Target, thioredoxin: MEVNDKNFNEEIIESKIPVLIEFWASWCIPCKTIDYLLKELDEEYNGRIKIAKLNIDRNRITPRNYEVTGIPTFLTFKNGEIKEKIVGAQTKQNLIKLIDSVLK

Starting binder, a nanobody numbered sequentially along its chain: EVQLVESGGGLVQAGESLRLSCAASGSSISDYNAGWYRQPPGKQREGVAAISAIGLASYAESVKGRFAISKANAKNTVYLQMNSLRPEDTAVYYCKVFDDDDEYWGQGTQVTVSS

Co-folded model of the target and the binder:
């Protein structure tokens, strides 16, 4: 799902389940491939993880607050707390490790 | 309105480095995003690296950790530092400068990496 600076707190911080959020932009080199992988993982995890995206060109506050310096950047949240931050393109295997870590 | 000229390509051995330059003229590129794209022999052009007007970068997985894009606004120039080159990096490399409305391309520079 897409989120923005206005609904970030409601959708990410107040989420009842763990969250994986991708920071992206239209000029992002690997993001089309990443988007496909995230769709596959969303289906495979079947509601156990909330997968969200935030466009950094249209939302300036949240990327600055979390010190996003490149894209894609992935953050995981559990119970309103950030758990991990990773920068750059990731394989499906690395995304699975990231999700499984926050689900523990 | 913006003209781009790439330079710095050539023939190198695997493991070596090259630095590509993309000199812009006609207008300032300070408010533009920039990127490097490559066309390997017999393949479609693919994205390599991009940088926003404010300096956020994005890289293809295949070059992450080896290549670095930068934009020097004072020199009106975009760079691509290419380290640990592999034969698979062999391609014509094109510079692009763009925003929401416009995009400008260079003519390309050949990079050939021999094993």
């Amino acid at each position: 799902m897409e989120v923005n600076d206005k609904n970030f707190n409601e959708e990410i911080i107040e989420s009842k389940i763990p969250v994986l959020i991708e920071f992206w932009a239209s000029w992002c080199i690997p993001c089309k491939t990443i988007d496909y992988l995230l769709k596959e993982l969303d289906e495979e995890y079947n509601g156990r993880i909330k997968i969200a995206k935030l466009n950094i060109d249209r939302n300036r506050i949240t990327p600055r607050n979390y010190e996003v310096t490149g894209i894609p950047t992935f953050l995981t949240f559990k119970n309103g707390e950030i758990k991990e931050k990773i920068v750059g393109a990731q394989t499906k295997q690395n995304l699975i490790k990231l999700i499984d870590s926050v689900l523990k | 309105e913006v003209q781009l000229v790439e330079s710095g390509g050539g023939l190198v051995q695997a493991g070596e480095s090259l630095r590509l330059s993309c000199a812009a003229s006609g207008s300032s590129i300070s408010d533009y995003n920039a990127g490097w794209y490559r066309q390997p022999p017999g393949k479609q052009r693919e994205g390599v690296a991009a940088i926003s007007a404010i300096g956020l970068a994005s890289y293809a997985e295949s070059v992450k950790g080896r290549f670095a894009i930068s934009k020097a606004n004072a020199k009106n120039t975009v760079y691509l530092q290419m380290n640990s080159l592999r034969p698979e990096d062999t391609a014509v490399y094109y510079c692009k400068v763009f925003d929401d409305d416009d995009e400008y391309w260079g003519q390309g520079t050949q990079v050939t990496v021999s094993s």

The target site centres on Trp27, Ile29 and the loop from Val68 to Pro72, bordered by Ile56, Arg60, Pro63 and the stretch from Val87 to Gln90. The binder meets it mainly through CDR2, with contributions from CDR3 and the framework. All structures and outcomes here come from computation, and none from experiment. Each variant is compared with the reference, the best design so far, which is initially the starting binder.

What does G55Q/S58P do in CDR2?

Result: It is predicted to be very harmful, and no reliable binding pose emerges. Binder Gly55 only grazes target Thr69, but Ser58 rests against target Trp27 and Ile71 and hydrogen-bonds to the backbone of Ile29 and Ile71. Proline lacks both a hydroxyl and a backbone NH, so it may undo this anchor, although Gln55 could share the blame.

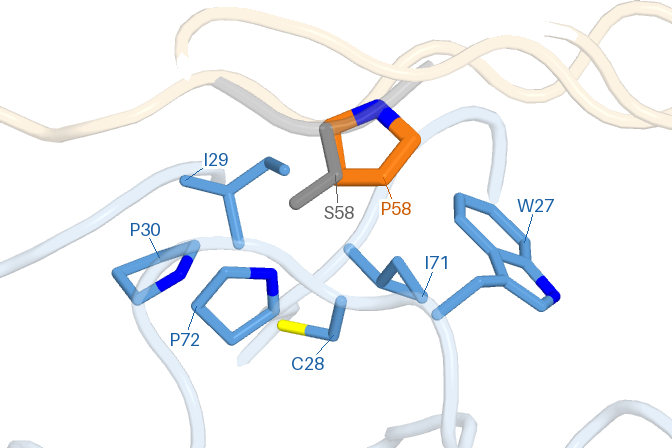
S58P, laid onto the earlier pose, beside target Trp27, Ile29 and Ile71, with the old side chain gray, the new one orange and target residues blue. Each close-up shows one of several predicted models, with close polar atoms joined by dashes; a bond that most other predictions lack is treated as absent in the text.

How does S52P/Y59Q, also in CDR2, fare?

Result: The pair is predicted to be strongly harmful, leaving the binder's placement uncertain. In the reference, Ser52 lies against target Trp27, while Tyr59 brushes target Ile29, Pro30 and Ile71. Proline may distort the loop, and glutamine removes an aromatic ring that could support it.

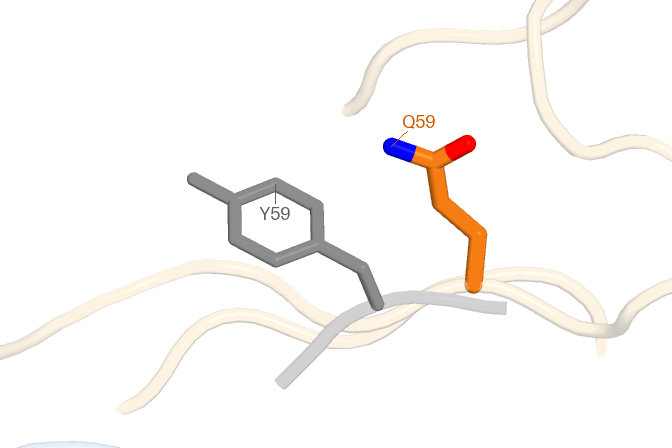
Y59Q, with no target residue close enough to be drawn.

What about Y59F/F98V, spanning CDR2 and CDR3?

Result: This variant is predicted to be harmful. Phe59 keeps tyrosine's light contacts and also skims target Ala89. Binder Phe98 leans on target Trp27, whereas the shorter Val98 makes no lasting contact. That lost aromatic packing is the likelier cause, even though binder Leu56 now reaches Trp27.

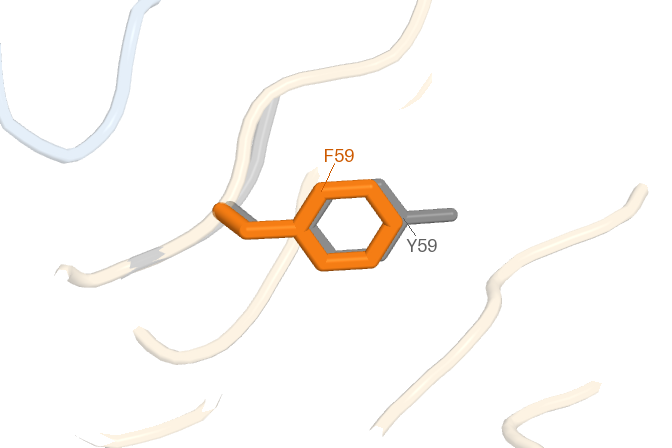
Y59F, which has no target residue near enough to show.

What follows from L56T/S58L in CDR2?

Result: The edits are predicted to be very harmful, with no dependable pose. Threonine shortens binder Leu56, which sits against target Thr69. Leucine at 58 replaces a hydroxyl with hydrophobic bulk, probably a poor fit so close to the target's backbone.

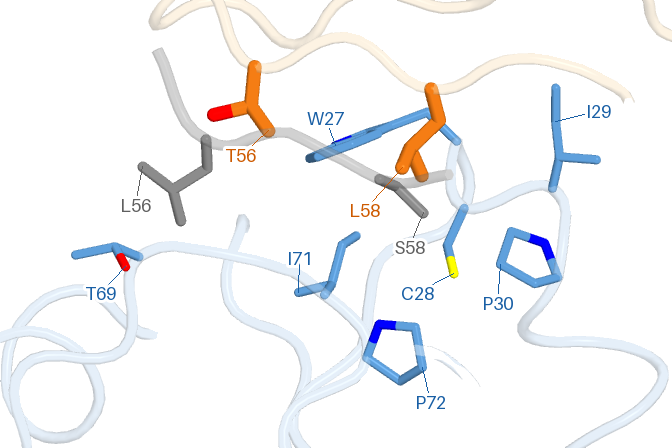
S58L and L56T, with target Trp27, Ile29, Thr69 and Ile71.

How does S30R/A57I, in CDR1 and CDR2, compare?

Result: It is predicted to be helpful and becomes the reference. Neither serine nor arginine at binder position 30 steadily touches the target. Ala57 pairs backbone to backbone with target Ile71, and Ile57 extends that hydrogen bonding to Thr69, while binder Leu56 gains packing on target Trp27. A beta-branched residue may favor the extended shape this pairing needs, though the edits are not tested separately.

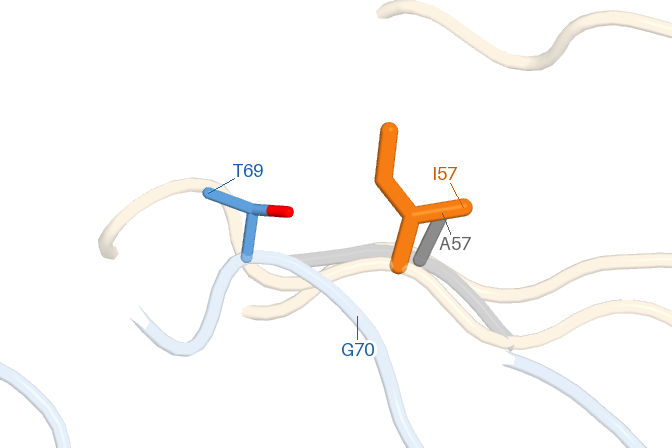
A57I beside target Thr69 and Gly70.

What happens with S52K/L56H in CDR2?

Result: The combination is predicted to be severely harmful, and no trustworthy complex forms. Binder Ser52 lies against target Trp27, and Leu56 now nestles among target Trp27, Ile56 and Thr69. A long, charged lysine may crowd the tryptophan, and polar histidine may suit this largely hydrophobic patch poorly.

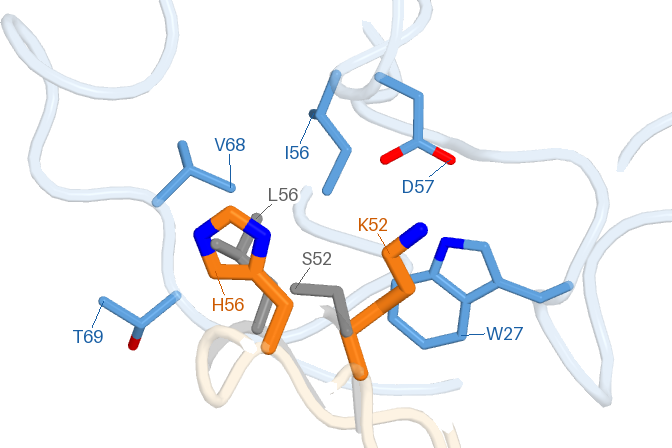
L56H and S52K near target Trp27, Ile56, Asp57 and Thr69.

Where does A50D/I57H/Y59L, all in CDR2, lead?

Result: These edits are predicted to be very harmful and give no settled pose. Binder Ala50 packs against target Trp27 and Ile29, where burying aspartate's charge would probably be costly. His57 might also disturb the pairing with target Thr69 and Ile71, and Leu59 removes a ring at the interface's edge.

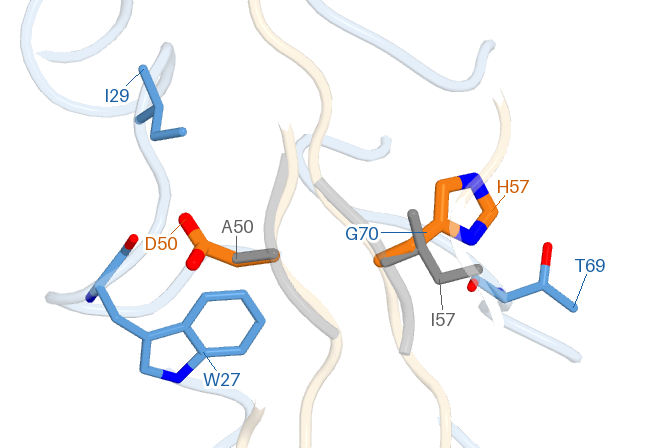
I57H and A50D with target Trp27, Ile29, Thr69 and Gly70.

What comes of R30S/I57A/F98W, across all three CDRs?

Result: The variant is predicted to be strongly harmful. Binder position 30 stays clear of the target, but Ala57 loses the backbone bond to target Thr69, and binder Leu56 slips off target Trp27. Trp98 touches Trp27 as phenylalanine does. Since this is simply the starting binder with F98W, the larger ring appears to offer no advantage.

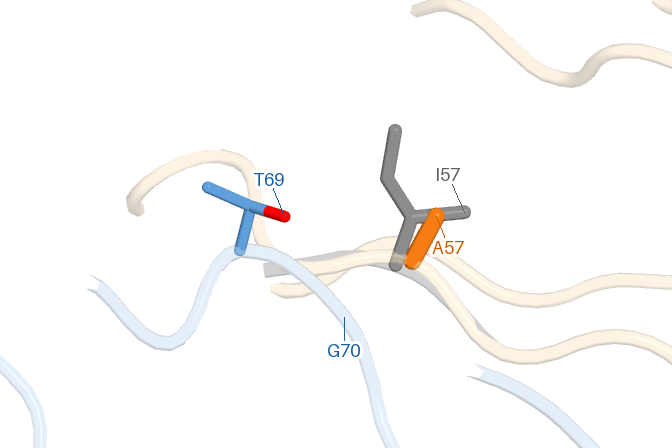
I57A next to target Thr69 and Gly70.

What is the effect of A50I/G55H in CDR2?

Result: It is predicted to be harmful. Like the residues they replace, Ile50 meets target Trp27 and Ile29, and His55 grazes target Thr69, so the contacts do not explain the decline. Crowding at 50 or the loss of glycine's flexibility could contribute.

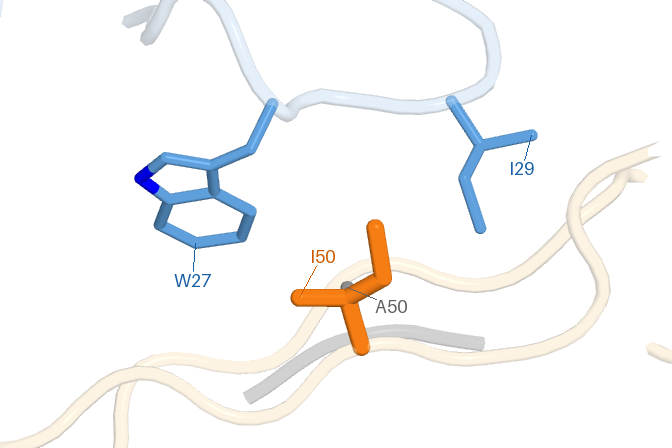
A50I alongside target Trp27 and Ile29.

How does the binder respond to N33Q/I57N, in CDR1 and CDR2?

Result: The pair is predicted to be harmless, ranking about level, and is not carried forward. Gln33 packs against target Trp27, which Asn33 only brushes. Asn57 retains the backbone bonds to target Thr69 and Ile71, so these do not require beta-branching. A gain at one position could be masking a loss at the other.

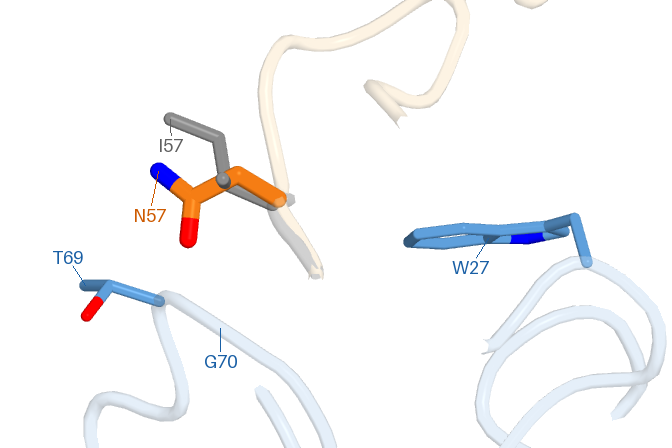
I57N with target Trp27, Thr69 and Gly70.

What does A50M/I54N/Y59L change in CDR2?

Result: This set is predicted to be very harmful. Met50 still touches target Trp27 and Ile29, and position 54 still skims target Arg60, but Leu59 no longer reaches target Ile71. Binder Leu56 also leaves Trp27, and framework Lys64 loses its hydrogen bond to the backbone of target Ala89. These scattered losses suggest a shifted binder, perhaps pushed by the longer methionine.

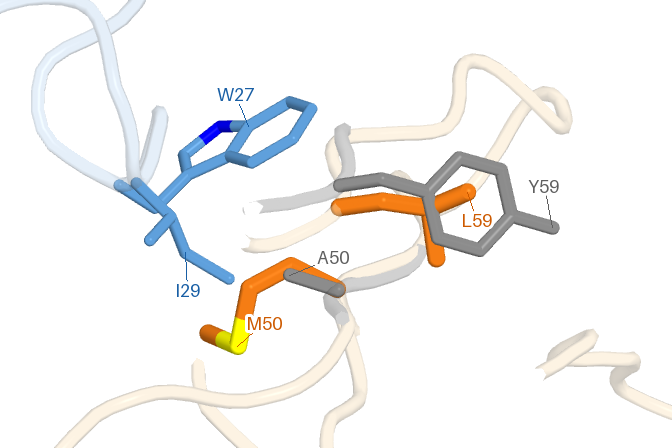
A50M and Y59L, shown with target Trp27 and Ile29.

And S52V/S58N/F98L, in CDR2 and CDR3?

Result: Together they are predicted to be severely harmful, with no credible pose. All three binder positions contact target Trp27 in the reference. Enlarging both serines may crowd it and upset Ser58's hydrogen bonds, while leucine gives up Phe98's flat aromatic face.

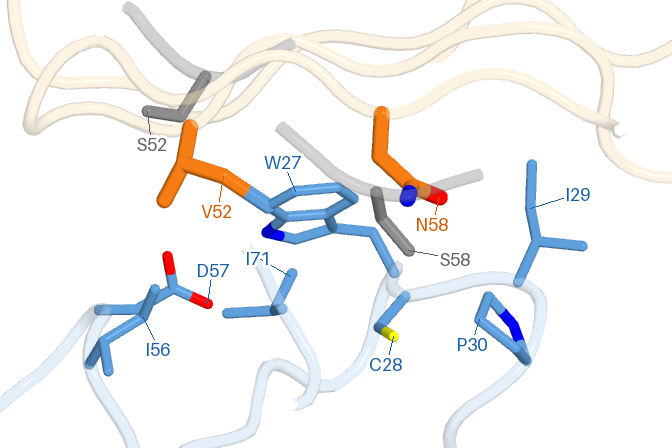
S58N and S52V near target Trp27, Ile29, Ile56 and Ile71.

What about S52F/I57L in CDR2?

Result: The variant is predicted to be strongly harmful, and its pose is unresolved. Phenylalanine probably needs more room than Ser52 occupies beside target Trp27. Leu57 seems the milder edit, since quite different residues there can pair with target Thr69 and Ile71.

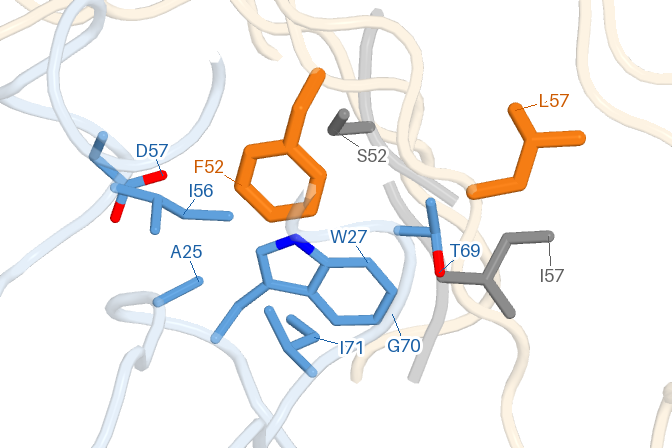
S52F and I57L with target Trp27, Ile56, Thr69 and Ile71.

How does I54V/L56F/I57V, again in CDR2, turn out?

Result: It is predicted to be helpful, and all three edits enter the reference. Phe56 keeps leucine's contacts with target Trp27, Ile56 and Thr69 and spreads onto Pro63 and Val68. Val54 still grazes target Arg60, and Val57 preserves the backbone pairing. Fuller coverage of the hydrophobic patch by the ring is the most plausible reason, though it is not isolated.

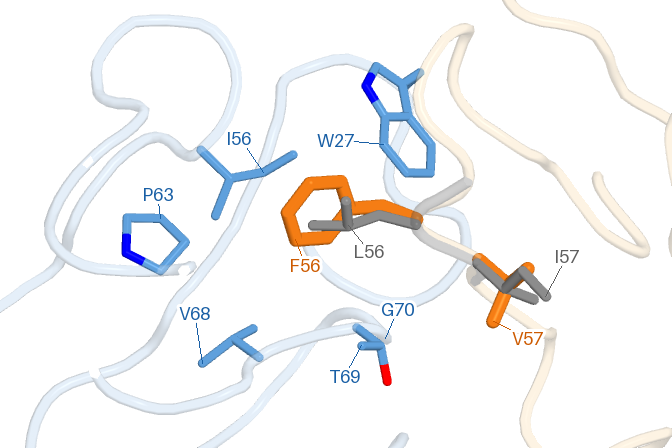
L56F and I57V among target Trp27, Ile56, Pro63, Val68 and Thr69.

What does N33I/D102N, in CDR1 and CDR3, bring?

Result: The pair is predicted to be helpful and is adopted as the reference. Ile33 turns asparagine's glancing touch on target Trp27 into nonpolar packing, which may suit the indole ring better than an amide does. Binder position 102 has no stable target contact before or after, though removing its charge could matter indirectly.

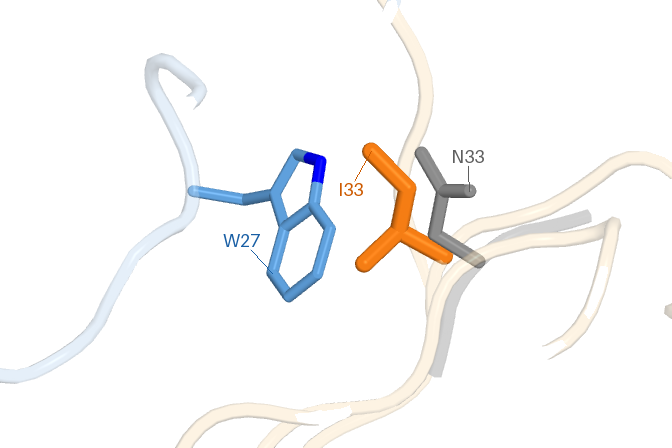
N33I beside target Trp27.

How does I33Y/S52T, in CDR1 and CDR2, fare?

Result: It is predicted to be very harmful, yielding no reliable pose. Binder Ile33 and Ser52 both sit against target Trp27. Tyrosine's ring, threonine's extra methyl group or both may overfill that space.

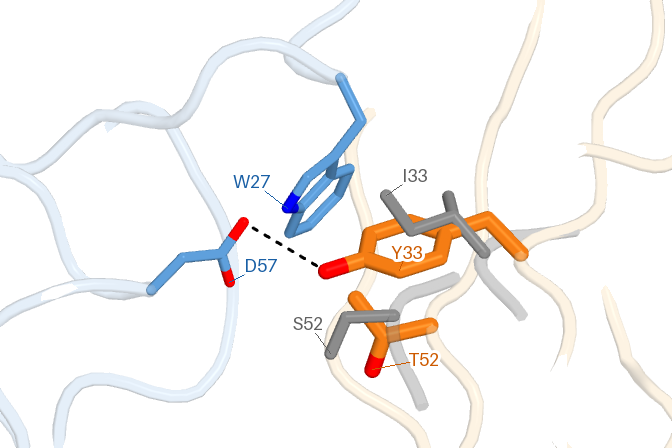
I33Y and S52T near target Trp27 and Asp57.

The best design overall carries S30R/N33I/I54V/L56F/A57V/D102N. It is predicted to be a large improvement on the start, with a confidently modelled interface.

Its sequence: EVQLVESGGGLVQAGESLRLSCAASGSSIRDYIAGWYRQPPGKQREGVAAISAVGFVSYAESVKGRFAISKANAKNTVYLQMNSLRPEDTAVYYCKVFDDDNEYWGQGTQVTVSS

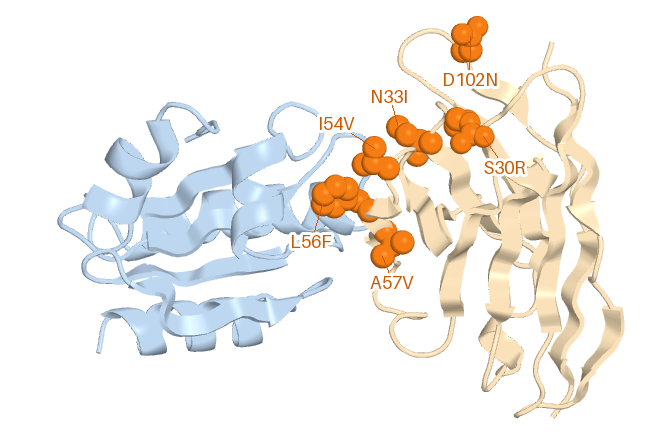
The whole final complex, with the target pale blue, the binder pale orange and side chains that differ from the start as orange spheres.

What, then, does this target want from a binder?

The predictions favor surrounding target Trp27 with small binder residues, Ala50 and Ser52, and larger nonpolar ones, Ile33, Phe56 and Phe98. Phe56 also covers the patch around target Pro63 and Val68. Position 57, valine in the best design, should pair its backbone with target Thr69 and Ile71, and Ser58 should keep its hydrogen bonds to target Ile29 and Ile71. Framework Glu61 and Lys64 hold the edge at target Ala89, with Lys64 also resting on Gly88.

The predictions disfavor bulk or charge at binder position 50, polar replacements at 56, and losing the aromatic ring at 59 or 98. Every variant that replaces Ser52 or Ser58 loses a reliable pose. Because the edits always come in combination, these preferences for individual positions remain inferences.